# Designing a minibinder against RecO

The target is RecO, a DNA repair protein, from Candidatus Nealsonbacteria; the sequence may cover just one domain. The site spans a set of strands and the neighboring helices and loops.

Target sequence: MANHYRTKAVVLSKKNVKEADQLFSLFSEDFGKISVLGRGIRKITSKLRSGIDTFYFSEVEFIQGKEIKTLTDTVALDKFHGSDRISEATEAIVSGQEKDRRVWDLLMESLGQGCSSEIACHFYFWNLLSISGYGFNLGDCLKCGRKLPEDNNTFSFGGGGIFCSCSEGDIKISANAIKLLRIILRKDWKTLARLSCPKTLFSELDSLSWKVQETLIRQHSM

Starting binder, 87 residues: MSTFFRFLLEGIERVSMRSLRKMQKIKQKHDKERQKIMKKYQKKIAVNGDFDKLSKEHQKEIDKLDKKYIKRFKKVQEEDRKRRAKQ

The predicted pose of the binder on its target:
């Protein structure tokens, strides 16, 4: 008999395969990043359909075949408001297929607060980089060591921090973005819950986060 | 964060998939009752509300409801434990 395995997981993505199947990418508590096949799951008769979809928090059972894990049971435990950015960051930054409790706990913390998807995804992304070894110095200027002024600051991808006007980094960064990133990296949920962030601040963070991810992936693939 | 999500994360013993489905149905009822309370207080605040006072009353009512549903999740967990002990 094949062994049944069971884990809590967050569904990061799905794709259609064959006529009636779906392949799910999960981040699981017990097995890290895994892919599981839902046989016949696109059929209306499937008992698996209600328990698994993108950004569900699910309990899943599966069997391990020679090449593929196949779902045998699912229960939806919660439905998160995630974004593709969380899935993309996880795929790009989390290496390996082994269990990673730090990533699991961060994912649960980020998605479980009930905050906006914008806050959740930036909280997850910046803290994921931090636990993955991309430390950031947002306190003082990387070159001169002085307190950062209100303007003329630039973020350095390679340096992992901020330059004041004494040097030039890779992208301009506002004082409000620096303050928000400090709050995020301190994991200060009390302050995050009270913030009223304008759309322009989130647009700035989106652009910064995308460029940071693109730069770091390019560096690792080279 | 849902009360059920917190209940599951606090290291509560693993129950059968059958019992998880029962808990999930209980969670759905809990969510409906939480939403009724939220709508009640939204109306009270909109009409003539001391926001600070009404927010405290809202939270107190939510805490009482959450405690009730935690007891229901624990009851399902106990039933699961007894079922497993008979096998």
């Amino acid at each position: 008999m094949a062994n049944h395995y069971r884990t809590k997981a967050v569904v990061l993505s799905k794709k259609n395969v064959k006529e009636a199947d779906q392949l799910f990418s999960l981040f699981s508590e017990d097995f890290g990043k895994i892919s599981v096949l839902g046989r016949g799951i696109r059929k209306i008769t499937s008992k698996l359909r209600s328990g698994i979809d993108t950004f569900y928090f699910s309990e899943v059972e599966f069997i391990q075949g020679k090449e593929i894990k196949t779902l045998t049971d699912t229960v939806a435990l919660d439905k998160f408001h995630g974004s593709d950015r969380i899935s993309e960051a996880t795929e790009a930054i989390v290496s390996g297929q082994e269990k990673d409790r730090r990533v699991w706990d961060l994912l649960m913390e980020s998605l479980g607060q009930g905050c906006s998807s914008e806050i959740a995804c930036h909280f997850y992304f910046w803290n994921l980089l931090s636990i993955s070894g991309y430390g950031f110095n947002l306190g003082d200027c990387l070159k001169c060591g002085r307190k950062l002024p209100e303007d003329n600051n630039t973020f350095s991808f390679g340096g992992g921090g901020i330059f004041c006007s004494c040097s030039e980094g890779d992208i301009k960064i506002s004082a409000n973005a620096i303050k928000l990133l400090r709050i995020i990296l301190r994991k200060d949920w009390k302050t995050l819950a009270r913030l009223s962030c304008p759309k322009t601040l989130f647009s700035e963070l989106d652009s910064l986060s995308w460029k940071v991810q693109e730069t770091l992936i390019r560096q690792h693939s080279m | 964060m849902s009360t059920f999500f917190r209940f599951l994360l606090e290291g509560i013993e693993r129950v059968s998939m059958r019992s998880l489905r029962k808990m999930q149905k209980i969670k759905q009822k809990h969510d409906k009752e939480r939403q009724k309370i939220m709508k009640k207080y939204q109306k009270k605040i909109a009409v003539n509300g001391d926001f600070d006072k009404l927010s405290k009353e809202h939270q107190k009512e939510i805490d009482k409801l959450d405690k009730k549903y935690i007891k229901r999740f624990k009851k399902v967990q106990e039933e699961d434990r007894k079922r497993r002990a008979k096998q």

All structures and outcomes here are computed predictions, and none is confirmed by experiment. Each variant is built on the current lead and compared with it.

## Helix 1 and the following loop

Problem: What does p.Phe4Tyr do in the binder's first helix?

Solution: Predicted binding is much weaker. Phe4 packs against target Leu77, but with tyrosine the model cannot place the binder reliably. The added hydroxyl may suit this greasy contact poorly.

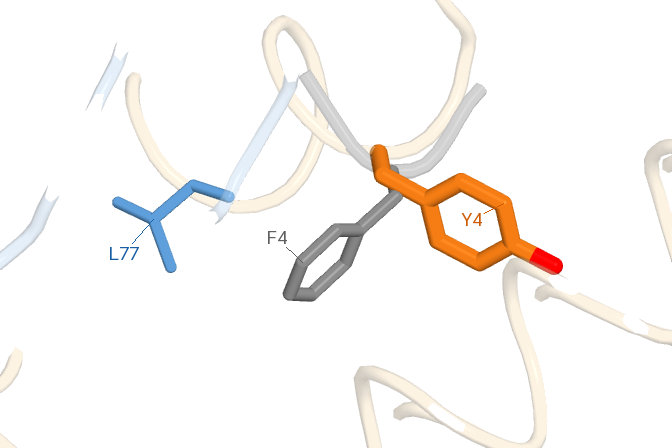
p.Phe4Tyr overlaid on the earlier pose near Leu77, with the old side chain gray, the new one orange and target residues blue. The close-ups each come from a single predicted structure, whose polar contacts are dashed; the description keeps to bonds found in a majority of the models.

Problem: How does p.Ser16Glu fare in the loop?

Solution: It ranks far worse. Ser16 only grazes target Arg6, and although glutamate could in principle pair with that arginine, no dependable pose emerges.

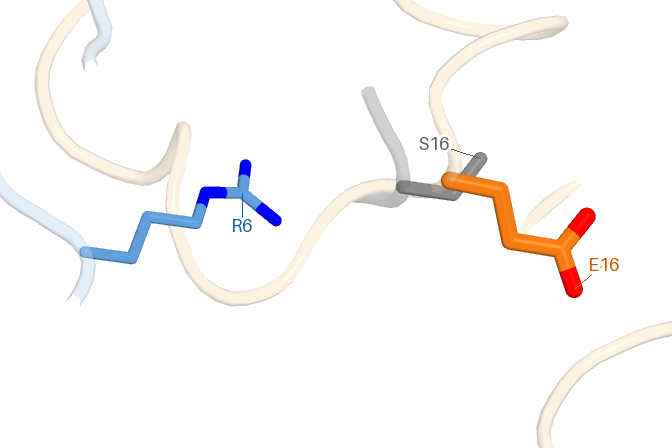
p.Ser16Glu overlaid on the earlier pose near target Arg6.

Problem: What about p.Arg14Gln, in the same loop?

Solution: The ranking is essentially unchanged. Glutamine gives up salt bridges to target Asp30 and Glu59, but hydrogen-bonds to Glu59 and packs on Arg6 without the like-charge repulsion. These effects may cancel.

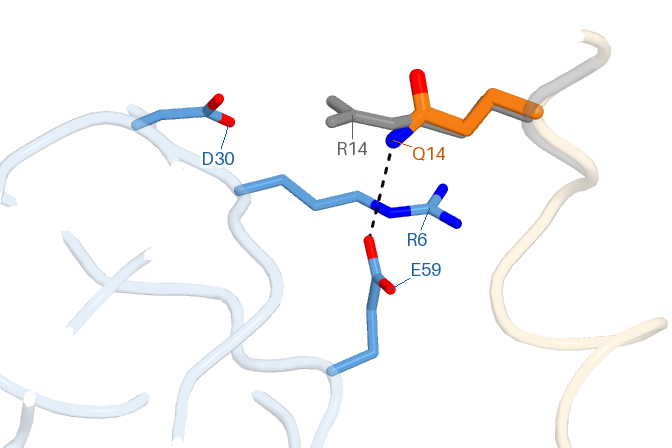
p.Arg14Gln with target Arg6, Asp30 and Glu59.

Problem: What follows from p.Leu8Tyr in helix 1?

Solution: Predicted binding is stronger, and this becomes the current lead. Tyrosine keeps leucine's packing on target Leu77 and adds a hydrogen bond to its backbone, a likely source of the gain. The pose shifts, bringing binder Leu9 onto target Phe57 and taking Phe4 off Leu77.

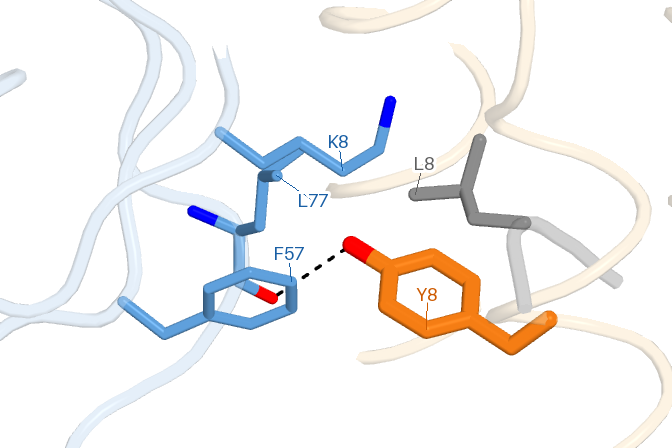
p.Leu8Tyr with target Lys8, Phe57 and Leu77.

## Along the target's strands

Problem: What does p.Arg21Ser do in helix 2?

Solution: The variant is far less likely to bind, by the model, and has no reliable pose. Arg21 forms a salt bridge with target Asp73, hydrogen-bonds to the Thr74 backbone and packs on Val75. Short, neutral serine probably cannot replace these contacts.

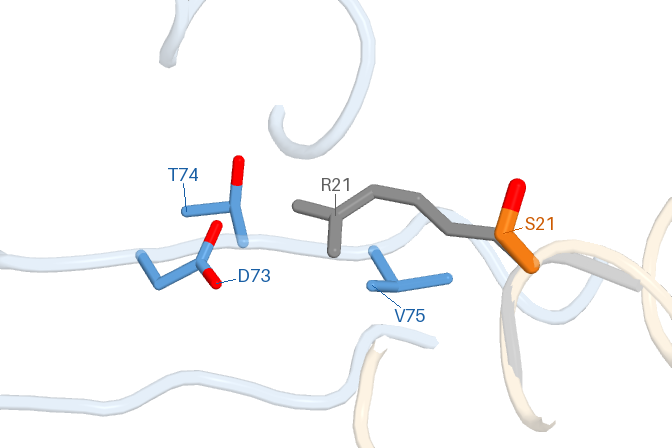
p.Arg21Ser overlaid on the earlier pose near target Asp73, Thr74 and Val75.

Problem: How does p.Leu9Asn/p.Glu13Pro fare, in helix 1 and the loop?

Solution: It ranks far worse. Position 9 trades packing on target Phe57 and Met108 for a hydrogen bond to Lys8, while Pro13 removes a repulsion with Glu29. The pose shifts and binder Tyr8 loses its hydrogen bond. Lost hydrophobic packing or proline's rigidity could be responsible.

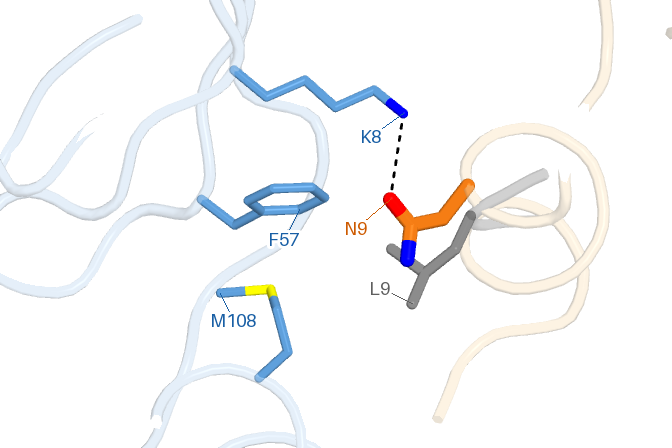
p.Leu9Asn with target Lys8, Phe57 and Met108.

Problem: What comes of p.Ser16Tyr/p.Arg21Asn, in the loop and helix 2?

Solution: Predicted binding is much weaker, with no trustworthy pose. Losing arginine's charge and reach toward target Asp73 may be enough, though the bulky tyrosine near Arg6 could contribute.

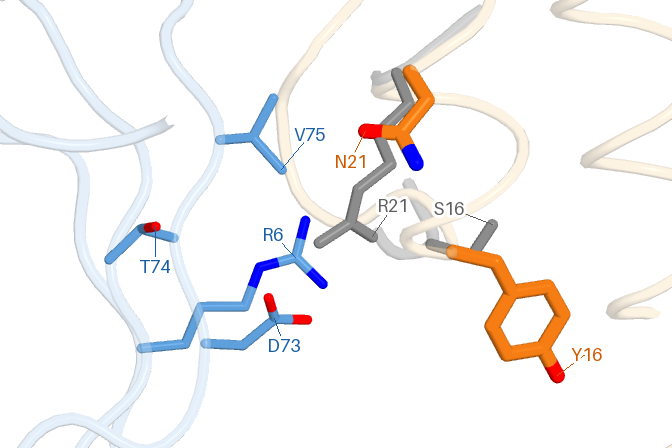
p.Ser16Tyr/p.Arg21Asn overlaid on the earlier pose near target Arg6, Asp73, Thr74 and Val75.

Problem: What is the effect of p.Leu20Phe in helix 2?

Solution: It is expected to hurt greatly. Leucine packs on target Glu59 and Val75, whereas phenylalanine lies on Val75 and Leu77. Binder Ile12 also loses its backbone hydrogen bond to target Lys8, suggesting that the ring disturbs the neighboring fit.

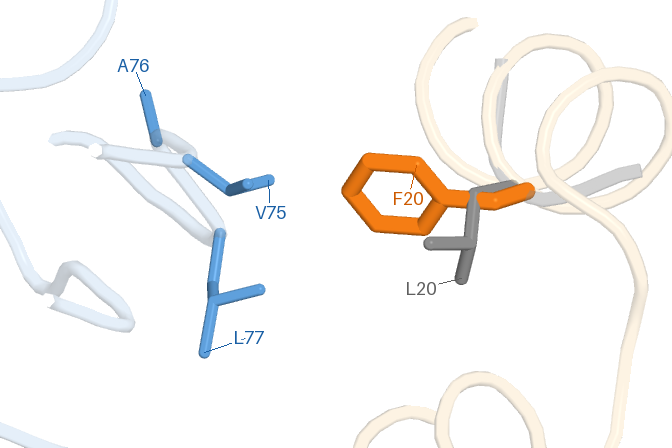
p.Leu20Phe with target Val75, Ala76 and Leu77, the old binder overlaid on the new pose.

## The N-terminus and helix 1

Problem: How does p.Ser2Trp fare at the binder's N-terminus?

Solution: It ranks far worse. Ser2 makes a backbone hydrogen bond with target Gly112; tryptophan instead packs on Met108, Glu109, Gly112 and Gln113. The pose shifts and binder Met1, Phe5 and Arg21 lose contacts, so the bulk seems to cost more than it adds.

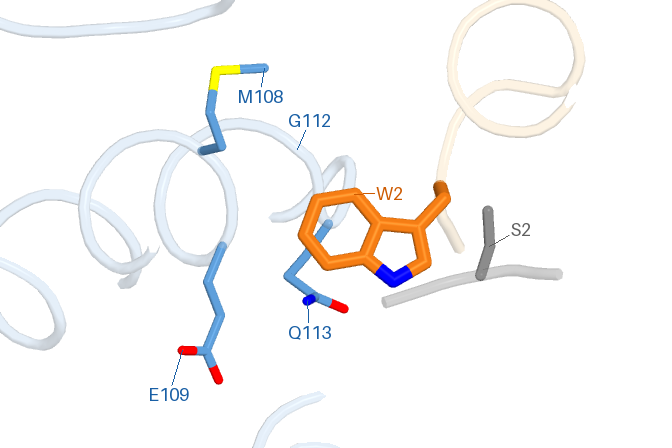
p.Ser2Trp with target Met108, Glu109, Gly112 and Gln113.

Problem: What does p.Ile12Val/p.Ala46Gly do, in helices 1 and 2?

Solution: Predicted binding is weaker. Valine still packs on target Lys8 and Leu77 but loses Phe57, and its backbone hydrogen bond moves from Lys8 to Arg6. Position 46 makes no lasting target contact, though glycine may loosen its helix. Either substitution could be the cause.

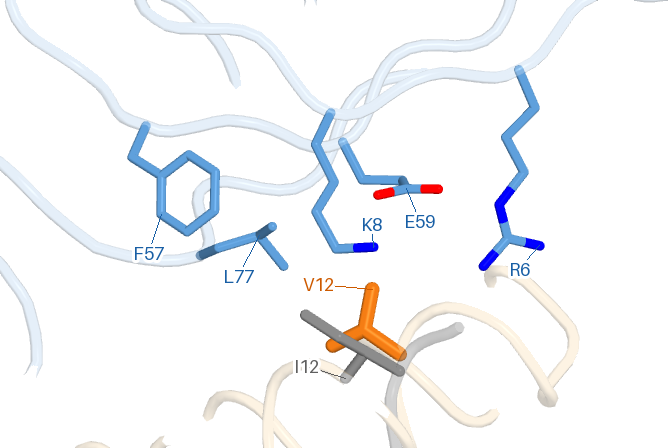
p.Ile12Val with target Arg6, Lys8, Phe57, Glu59 and Leu77.

Problem: What about p.Phe5Tyr in helix 1?

Solution: The model finds this variant much less likely to bind. The ring moves from target Leu111 and Gly112 to Gly112, Gln113 and Gly114, and binder Ile12 loses hold of target Lys8. The hydroxyl may be unwelcome against the target helix.

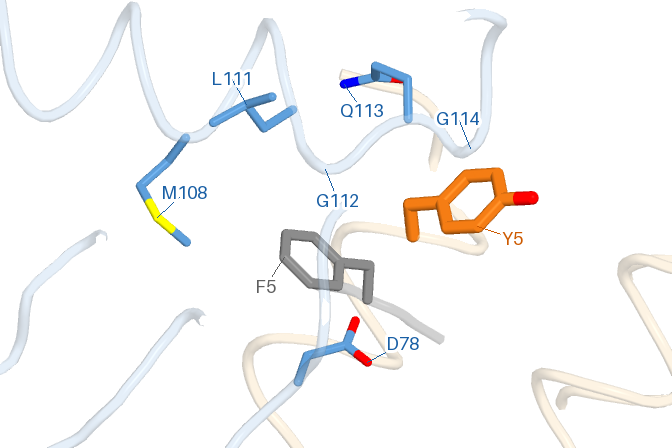
p.Phe5Tyr with target Asp78, Met108, Leu111, Gly112, Gln113 and Gly114.

Problem: How does p.Leu9Arg/p.Ile12Val fare in the same helix?

Solution: It ranks worse. Arg9 keeps target Met108 but loses Phe57, and in the shifted pose Val12 has no stable target contact. Both substitutions reduce hydrophobic cover, and their shares cannot be separated.

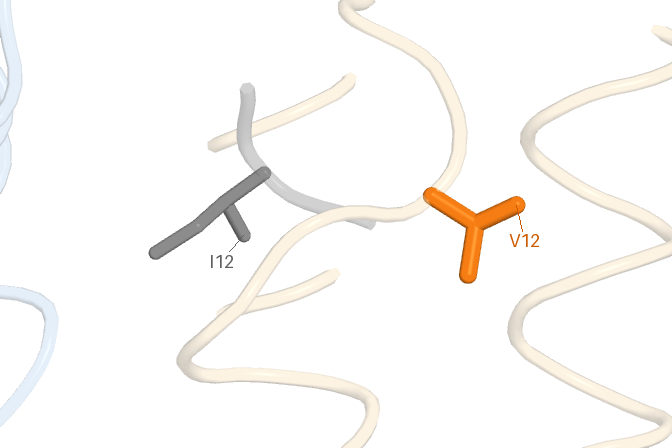
p.Ile12Val, the old binder overlaid on the new pose, with no target residue near enough to draw.

Problem: What does p.Leu9Met do alone?

Solution: Predicted binding is about the same, so the current lead stays. Methionine loses target Met108 but holds Phe57, suggesting that another flexible hydrophobic side chain can serve here.

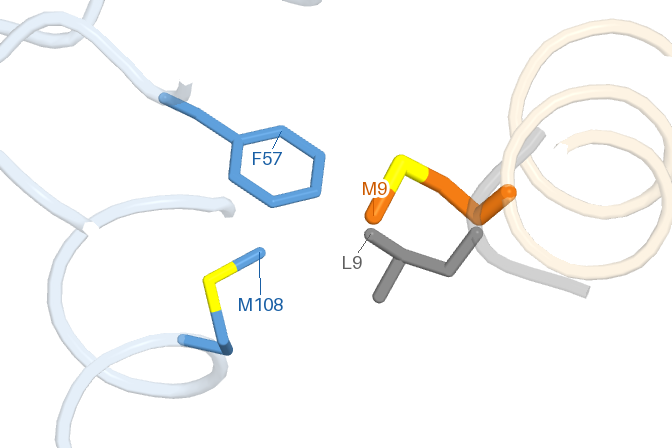
p.Leu9Met with target Phe57 and Met108.

## Helices 2 and 3 and their neighbors

Problem: What comes of p.Lys27Met/p.Phe51Tyr, in helices 2 and 3?

Solution: The pair is expected to hurt greatly. Lys27 forms a salt bridge with target Asp78 and Phe51 packs on Arg194, but neither replacement keeps a steady contact. Either loss could explain the drop.

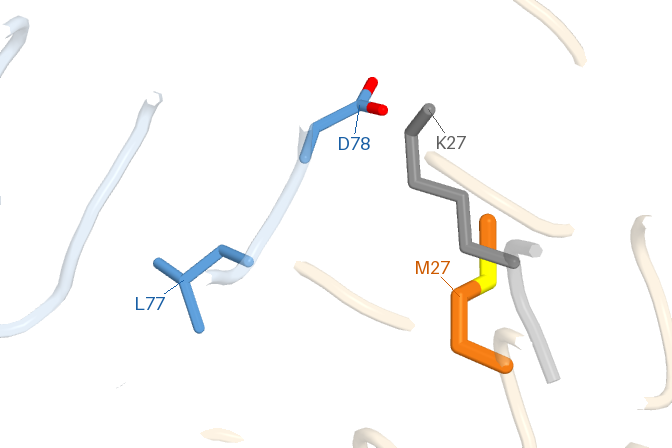
p.Lys27Met with target Leu77 and Asp78.

Problem: How does p.Ile12Thr/p.Gln24His fare, in helices 1 and 2?

Solution: It ranks better and becomes the current lead. Thr12 gives up packing on target Lys8, Phe57 and Leu77 but hydrogen-bonds to Lys8. His24 keeps glutamine's contact with Leu77, packs on Ala76 and hydrogen-bonds to the Ala76 backbone. Binder Gln59 also gains a hydrogen bond to target Arg194. The new polar contacts may outweigh the lost packing, but neither substitution is tested alone.

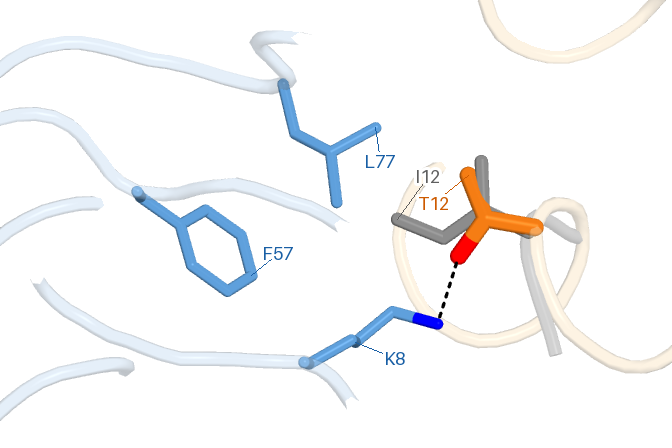
p.Ile12Thr with target Lys8, Phe57 and Leu77.

Problem: What does p.Ser16Thr/p.Leu20Ile do, in the loop and helix 2?

Solution: Predicted binding is weaker. Thr16 still just brushes target Arg6, and Ile20 still packs on Glu59 and Val75, so local contacts do not explain it. Farther off, binder Ser2 loses its backbone bond to target Gly112, and Phe5 leaves Met108 and Leu111.

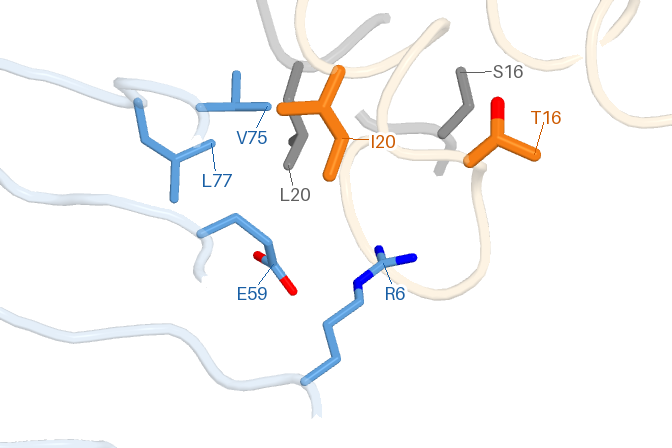
p.Ser16Thr/p.Leu20Ile with target Arg6, Glu59, Val75 and Leu77.

## The whole interface

The best design carries p.Leu8Tyr/p.Ile12Thr/p.Gln24His. It ranks far better than the start, and its predicted interface is confident.

Final sequence: MSTFFRFYLEGTERVSMRSLRKMHKIKQKHDKERQKIMKKYQKKIAVNGDFDKLSKEHQKEIDKLDKKYIKRFKKVQEEDRKRRAKQ

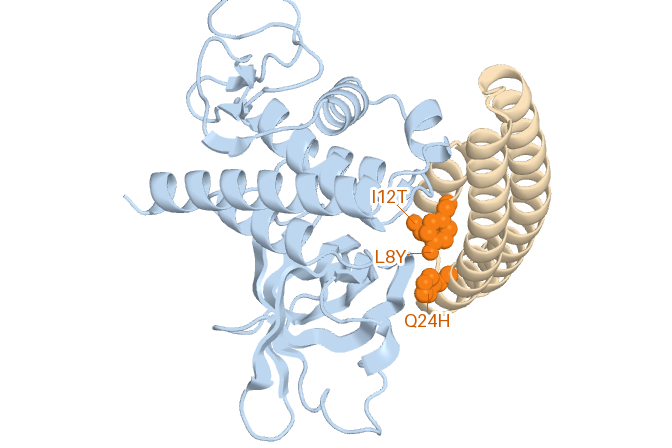
The final complex, with the target pale blue, the binder pale orange and the changed side chains as orange spheres.

The predictions favor hydrophobic packing combined with hydrogen bonds to the target's strands. Binder Phe5 and leucine or methionine at position 9 cover the patch around target Phe57, Met108 and Leu111. Tyr8 and His24 pack on the Ala76–Leu77 stretch and bond to its backbone, while Thr12, favored together with His24, bonds to target Lys8.

Binder Met17, never varied, and Leu20 lie across the strands. Positive side chains at 21 and 27 meet target Asp73 and Asp78, and Gln42, Phe51, His58 and Gln59 gather around target Arg194. Binder position 14 accepts arginine or glutamine.

The predictions argue against tyrosine at binder positions 4 and 5, large rings at 2 and 20, and shortening Arg21. Every variant replacing Ser16 also ranks worse, as do those with valine at 12 or a polar residue at 9, though most of that evidence comes from paired substitutions.